# Shaping a nanobody against a plasmid stabilization protein

The surface this nanobody covers combines helices, loops and a short stretch of strand. Phenylalanines and leucines form a hydrophobic patch, with acidic side chains on one flank and basic ones on another. It belongs to a plasmid stabilization system protein from Methanomicrobiaceae.

Target sequence: MAFRLSYSSSARHALKKIPREISLRLVSELKSLAEEKDPAFFLKNLHGFDNPPLYSLRIGRYRAVMSVLDDVMIIHVIEIGHRSSVYRRF

Starting nanobody: QVQLVESGGGLVQAEGSLRLSCLVSGDFGIIISMGWYRQAPGKQREFVARIIRGGGIEYADSVRGRFTISKDNSKKTLYLQMGSLQPEDTAVYYCRLESDGDYWGQGTQVTVSS

The predicted pose of the binder on its target:
Amino acid sequence: MAFRLSYSSSARHALKKIPREISLRLVSELKSLAEEKDPAFFLKNLHGFDNPPLYSLRIGRYRAVMSVLDDVMIIHVIEIGHRSSVYRRF
Amino acid sequence: QVQLVESGGGLVQAEGSLRLSCLVSGDFGIIISMGWYRQAPGKQREFVARIIRGGGIEYADSVRGRFTISKDNSKKTLYLQMGSLQPEDTAVYYCRLESDGDYWGQGTQVTVSS
Repeated sequence: MAFRLSYSSSARHALKKIPREISLRLVSELKSLAEEKDPAFFLKNLHGFDNPPLYSLRIGRYRAVMSVLDDVMIIHVIEIGHRSSVYRRF
Repeated sequence: QVQLVESGGGLVQAEGSLRLSCLVSGDFGIIISMGWYRQAPGKQREFVARIIRGGGIEYADSVRGRFTISKDNSKKTLYLQMGSLQPEDTAVYYCRLESDGDYWGQGTQVTVSS
């Protein structure tokens, strides 16, 4: 069963603002991951979040931060590099 | 500076079991594959098991049915559960990550005695 892919309003906004080639790569990679049996296998755990864990995917200088729950991948934030608004939200 | 740190090796009797762990840390891109390789004295390093994006789980024929590869997503750890161990499984076991680069751990020794 494929995972459903869900983007937060913040993530949708970011996809419109970041370089087009990065946005296309991110969406393509996320769709491919959603087809995996266990997408979290292929993702880096985000430091400081273990219960429940958050995951990240890096493309160029950007990263997408997400949850993988049951049958849905929720993309919470897309942002530059090591700086993450996720620590302010969670 | 990606780091892979293996643990869980040791001395075990034939037919015994061990679970190897590989803690992965650092700044790496999307994972293409993660897996285990081994090298016995005087032999070339050989494939044992891996998880491949788009390709599922693969095992070397010599370990299929006895070894199980898995990952604990919450603990950032790759495992190799080794059952029905035989003296021929004696080797240094290495964790490997293929991502934006090709990364290896330093290895952990597994010794299976008769």

Nobody has measured binding here: every structure and outcome is a computed prediction. Residues are numbered sequentially along each chain, without an antibody numbering scheme. Each variant makes one substitution in the incumbent, the best design so far, and is compared with it.

## CDR2 and the acidic flank

Is the G54D variant predicted to bind more strongly than the starting design?

Result: No, more weakly. Binder G54 hydrogen-bonds through its backbone to target E36. Aspartate keeps that bond but brings a negative charge close to the glutamate, so repulsion is the likely cost. G54 stays.

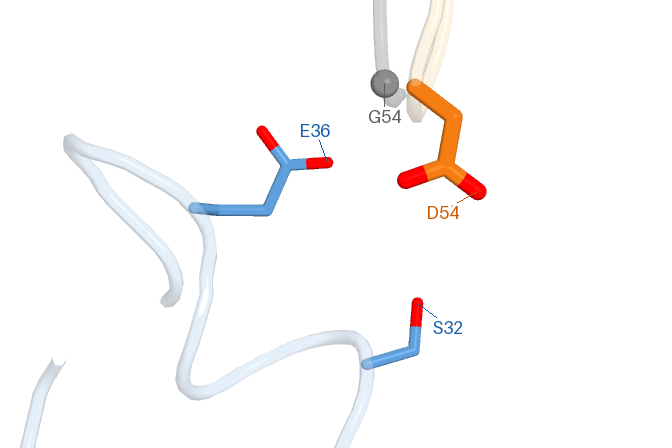
G54D near target S32 and E36, with the old side chain in gray, the new one in orange and target residues in blue. Throughout, dashed lines are the polar contacts of just the one model drawn; the text goes by what most predictions agree on, which may be fewer bonds.

Say we put R53K into the binder. Is the prediction a gain, a loss or no real change?

Result: No real change. In CDR2, R53 forms a salt bridge with target E29, hydrogen-bonds to S32 and rests against L33 and F42. Lysine keeps the S32 and F42 contacts and lies against E36, giving up E29 and L33. Either long, positive side chain seems to suit this acidic flank. The incumbent keeps R53.

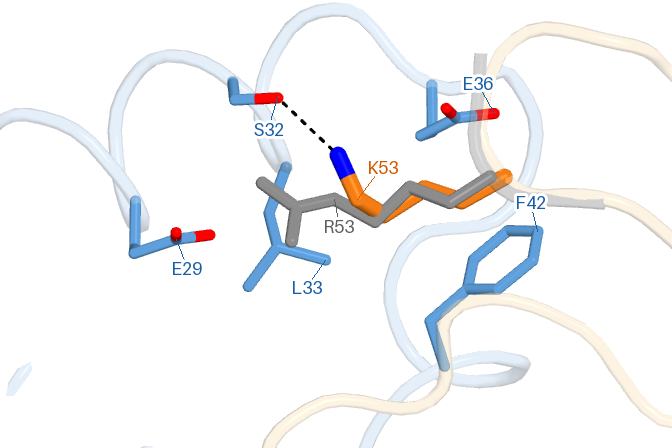
R53K among target E29, S32, L33, E36 and F42.

## CDR1, the hydrophobic patch and the basic flank

Evaluate M34L: is the modelled binder better, worse or equivalent?

Result: Better. M34 in CDR1 makes no lasting contact with the target, whereas leucine packs against target F41, and its shape probably fits that ring well. Other contacts shift too: binder K71 trades a hydrogen bond to the target's F41 backbone for a salt bridge with D38. M34L joins the incumbent.

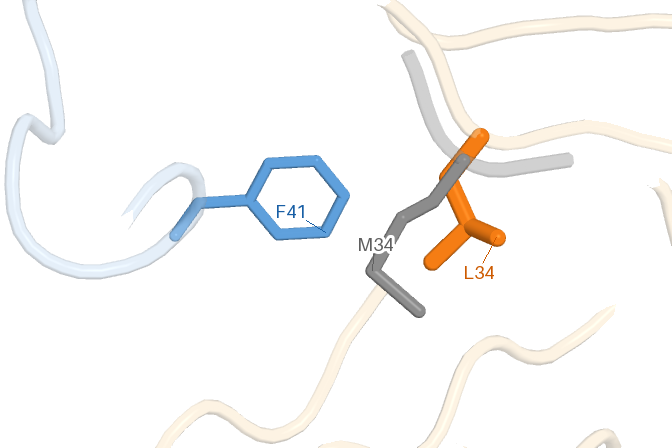
M34L beside target F41.

Would the D27V version be expected to bind better than the incumbent?

Result: No, far worse. D27 in CDR1 forms salt bridges with target K44 and R58. Valine offers these positive groups neither a charge nor a hydrogen-bonding side chain, which may be why the variant cannot be placed reliably on the target. D27 stays.

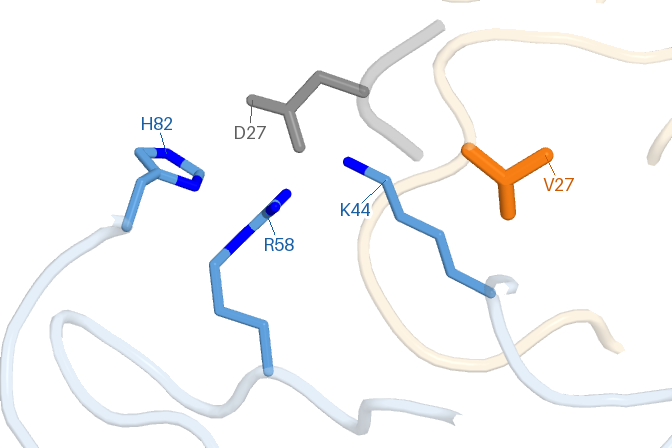
D27V, laid onto the earlier design's pose, near target K44, R58 and H82.

Briefly, what does D27Y do to predicted binding?

Result: It impairs it greatly. Again no dependable binding arrangement emerges. Tyrosine has a polar hydroxyl, but it is bulky and neutral, and presumably cannot replace the pairing of aspartate with target K44 and R58. The substitution is dropped.

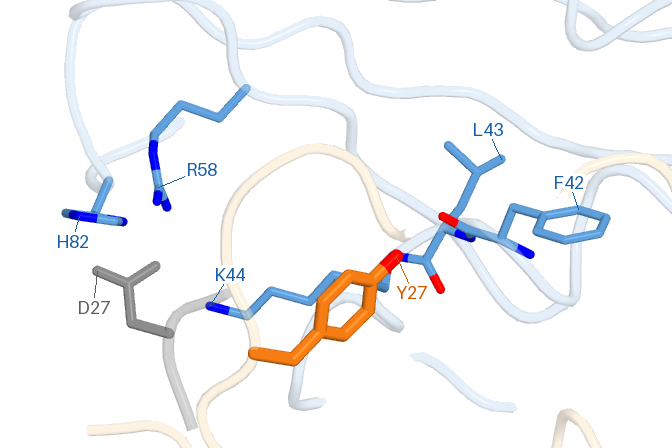
D27Y, laid onto the earlier design's pose, near target F42, L43, K44, R58 and H82.

How would you sum up the computed effect of I31Y?

Result: A steep decline. Binder I31 lies against target F42, and their backbones are hydrogen-bonded. With tyrosine the position of the nanobody becomes uncertain, leaving no trustworthy contacts to inspect. The larger ring may crowd a spot where the chains already run close. I31 stays.

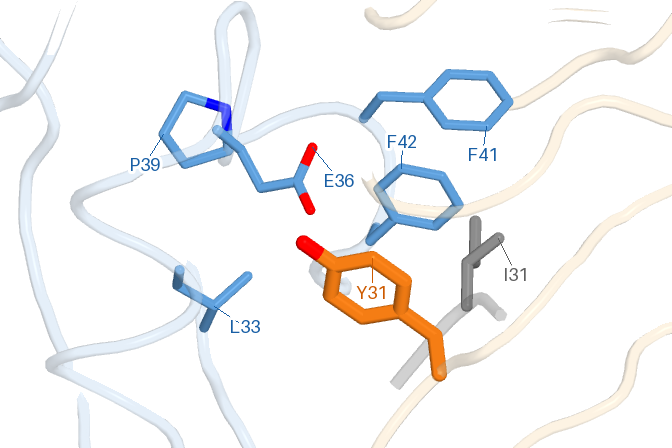
I31Y near target L33, E36, P39, F41 and F42.

Is the D27Q variant a stronger predicted binder than the incumbent?

Result: No, weaker. Glutamine hydrogen-bonds to target R58, but the salt bridges to K44 and R58 are gone. The loss is milder than with valine or tyrosine, suggesting that an amide does part of the job and a negative charge does it better. D27 is retained.

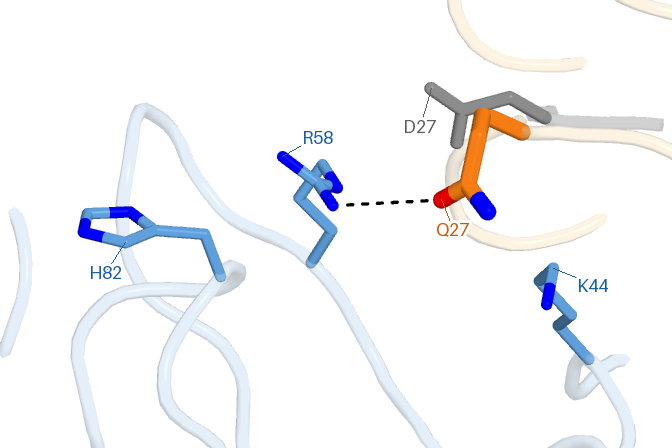
D27Q near target K44, R58 and H82.

Suppose we introduce I31R. Should we expect a gain, a loss or no real change?

Result: A loss. Arginine preserves the backbone bond to target F42, packs against F41 and F42, and hydrogen-bonds to the F41 backbone. However, binder K76 loses its bonds to the backbone of target A40 and F41. Together with I31Y, this suggests that a compact hydrophobic side chain fits best. I31 stays.

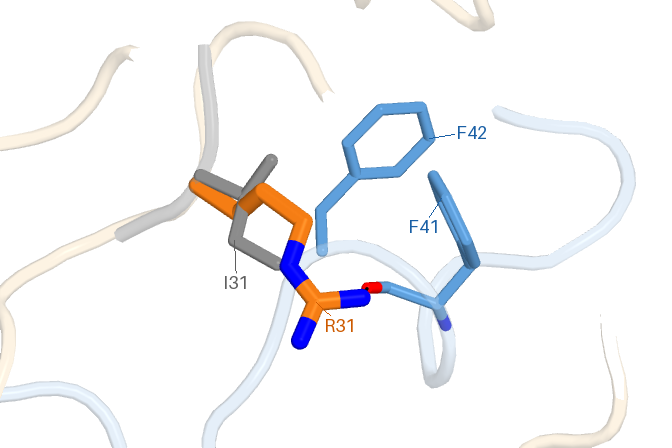
I31R against target F41 and F42.

How does I30Y rate in the prediction: better, worse or equivalent?

Result: Better. Binder I30 touches target L33, F42 and L57. Tyrosine keeps L57 and exchanges the others for I59, while neighbouring binder G29 gains a backbone-to-backbone hydrogen bond with target R58. The broad ring may help settle CDR1 along the target's strand. I30Y is carried forward.

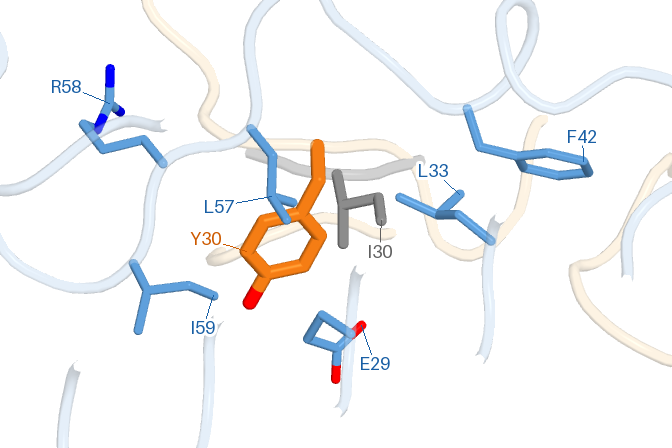
I30Y among target E29, L33, F42, L57, R58 and I59.

Does the G29R version come out as a better modelled binder than the incumbent?

Result: No, a poorer one. The backbone bond from binder G29 to target R58 disappears, and the new arginine places a positive charge near R58. Binder D100 also loses its salt bridge to that residue. Repulsion and disturbed backbone pairing probably outweigh some new framework contacts. G29 stays.

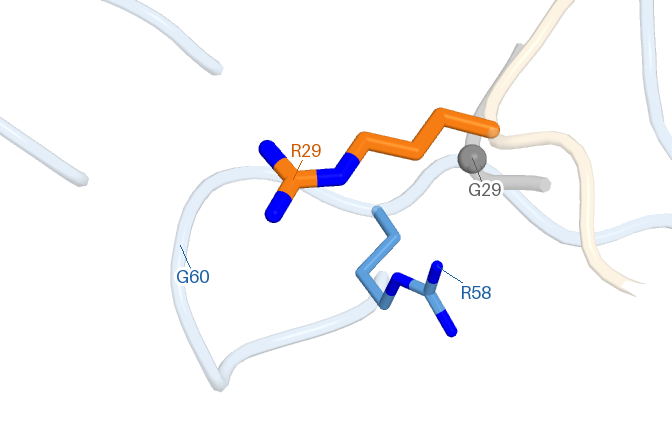
G29R near target R58 and G60.

In short, what does F28I mean for predicted binding?

Result: It impairs it severely. F28 in CDR1 lies against target K44, where a flat ring suits the lysine's long hydrocarbon stem. With isoleucine, no convincing complex is found. Hydrophobicity alone seems insufficient, though the ring could also be supporting the loop's shape. F28 is kept.

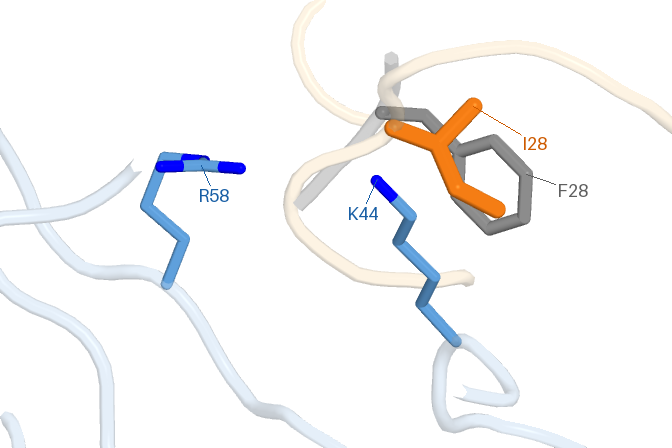
F28I near target K44 and R58.

## CDR3 and CDR1, around the strand and the patch

What is the computed binding consequence of D100E?

Result: None. D100 in CDR3 forms a salt bridge with target R58, and glutamate does the same. The site appears to tolerate the extra length when the charge is preserved. The incumbent keeps D100.

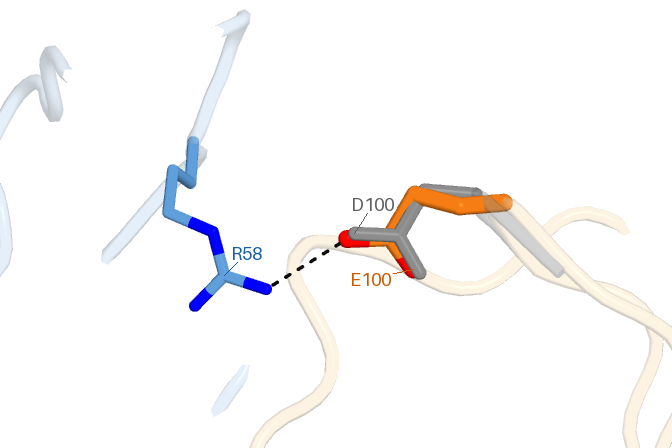
D100E beside target R58.

Is the Y30Q variant predicted to bind more strongly than the incumbent?

Result: No, more weakly. Glutamine at binder position 30 still touches target L57 but loses I59, and binder G26 loses its backbone hydrogen bond to target K44. A slim, polar side chain probably covers this hydrophobic spot less well than a ring. Y30 stays.

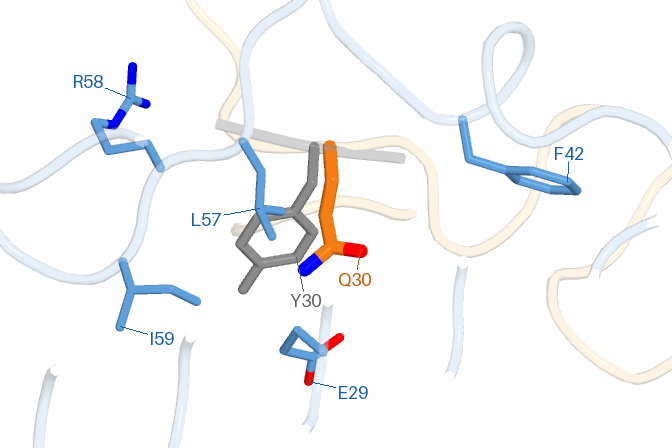
Y30Q among target E29, F42, L57, R58 and I59.

Say we engineer I32F into CDR1. Is a gain, a loss or no real change predicted?

Result: A large gain. Both side chains only graze target F42, so direct contact does not explain it. Elsewhere, binder R53 gains a salt bridge with target E36, the backbone of binder S74 bonds to target N45, and binder L78 meets target F41, although Y30 leaves target I59. The ring may act indirectly by shaping the nanobody's loops. I32F enters the incumbent.

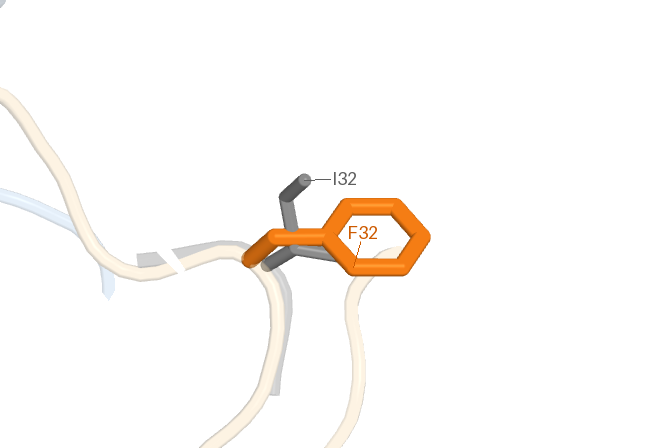
I32F, with no target residue close enough to be drawn.

Evaluate D100T: is the predicted binder better, worse or equivalent?

Result: Much worse. Threonine, short and neutral, loses the salt bridge to target R58 and makes no persistent contact in its place. Binder R53 also lets go of target E36. Since glutamate is tolerated, negative charge looks like the important property of this CDR3 position. D100 stays.

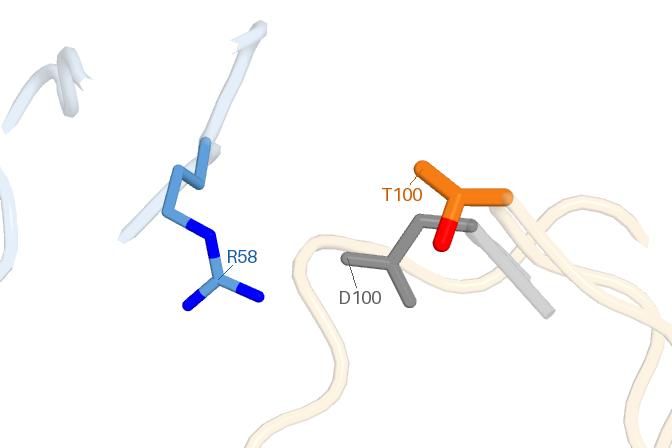
D100T near target R58.

Would the F32R version be expected to outperform the incumbent?

Result: No, it is a poorer binder in the prediction. Arginine only brushes target E29 and F42. Binder R53 loses its salt bridge to target E36, and binder N73 loses contacts with target A40 and N45. This again points to an indirect role for position 32, best filled by the ring among the side chains tried. F32 remains.

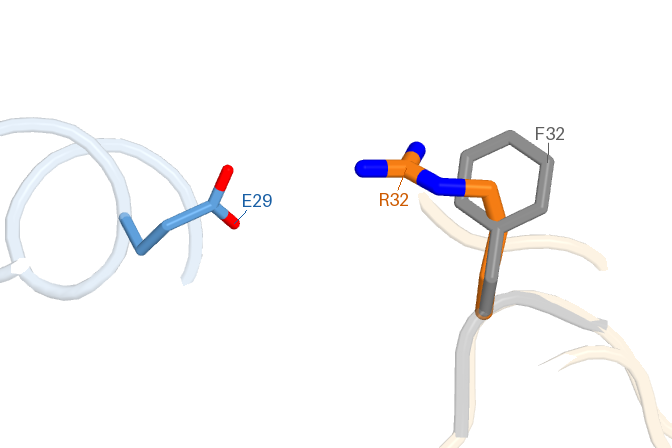
F32R near target E29.

Briefly, how does L34I affect modelled binding?

Result: It impairs it greatly. Isoleucine loses the contact that binder L34 makes with target F41. Binder I31 also leaves F41, and the salt bridges from binder R53 to target E36 and from binder K71 to target D38 vanish. Isoleucine is leucine's isomer but branches nearer the backbone, and like methionine it fails to hold the ring, so shape appears decisive. L34 stays.

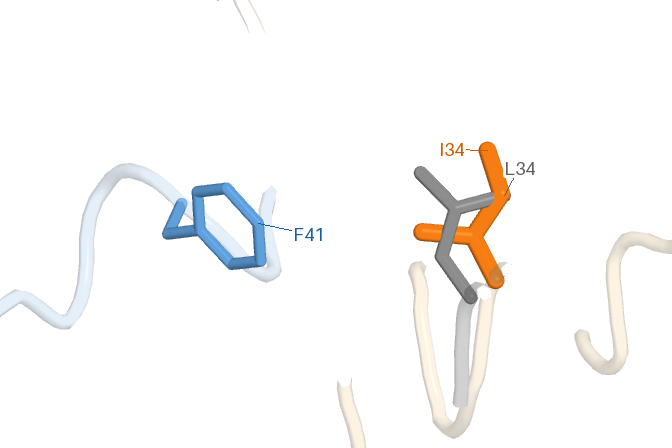
L34I near target F41.

What verdict describes the predicted effect of G29N?

Result: Decline. Asparagine packs against target R58 and hydrogen-bonds to its backbone, but glycine's backbone-to-backbone bond is lost, as is the bond from binder D27's backbone to R58. Since a neutral side chain and a positive one both do worse, glycine's small size or flexibility probably permits the close approach. G29 is kept.

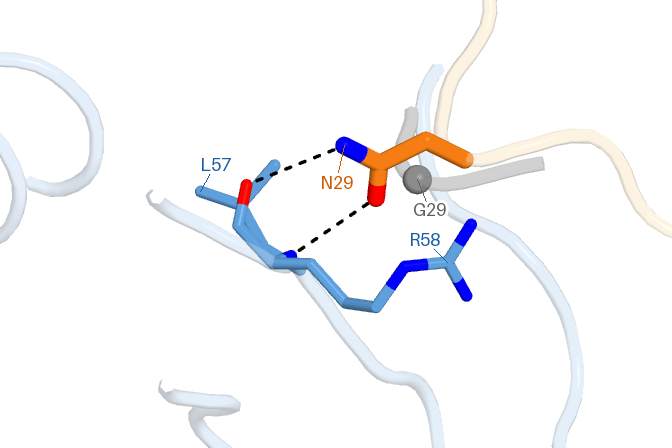
G29N beside target L57 and R58.

## The assembled interface

The best design carries I30Y, I32F and M34L, all in CDR1. Its predicted binding is far better than that of the start, and its interface is modelled with confidence.

Final nanobody: QVQLVESGGGLVQAEGSLRLSCLVSGDFGYIFSLGWYRQAPGKQREFVARIIRGGGIEYADSVRGRFTISKDNSKKTLYLQMGSLQPEDTAVYYCRLESDGDYWGQGTQVTVSS

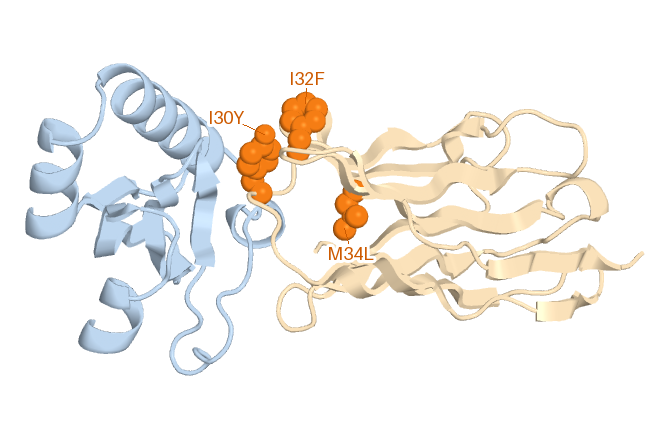
The whole final complex, with the target in pale blue, the binder in pale orange and the side chains that differ from the start as orange spheres.

## What this target wants from a binder

Against target F41 and F42, the predictions favor closely fitted hydrophobic side chains: isoleucine at binder position 31 and leucine at 34. They prefer tyrosine at 30, against target L57, and phenylalanine at 32, which seems to help indirectly. Binder I51 and framework residues K71, N73, S74, K76 and L78 also contact the target stretch from D38 to N45, but their preferences are untested.

Facing target K44 and R58, the predictions favor aspartate at binder position 27, phenylalanine at 28, glycine at 29 and either acidic residue at 100. Beside target E29 and E36, they accept arginine or lysine at binder position 53 and prefer glycine to aspartate at 54.

They disfavor neutralizing binder positions 27 or 100, placing like charges near target E36 or R58, adding a side chain at binder position 29, and enlarging 31. Even a swap between hydrophobic residues calls for care, since isoleucine at binder position 28 or 34 is predicted to weaken binding sharply.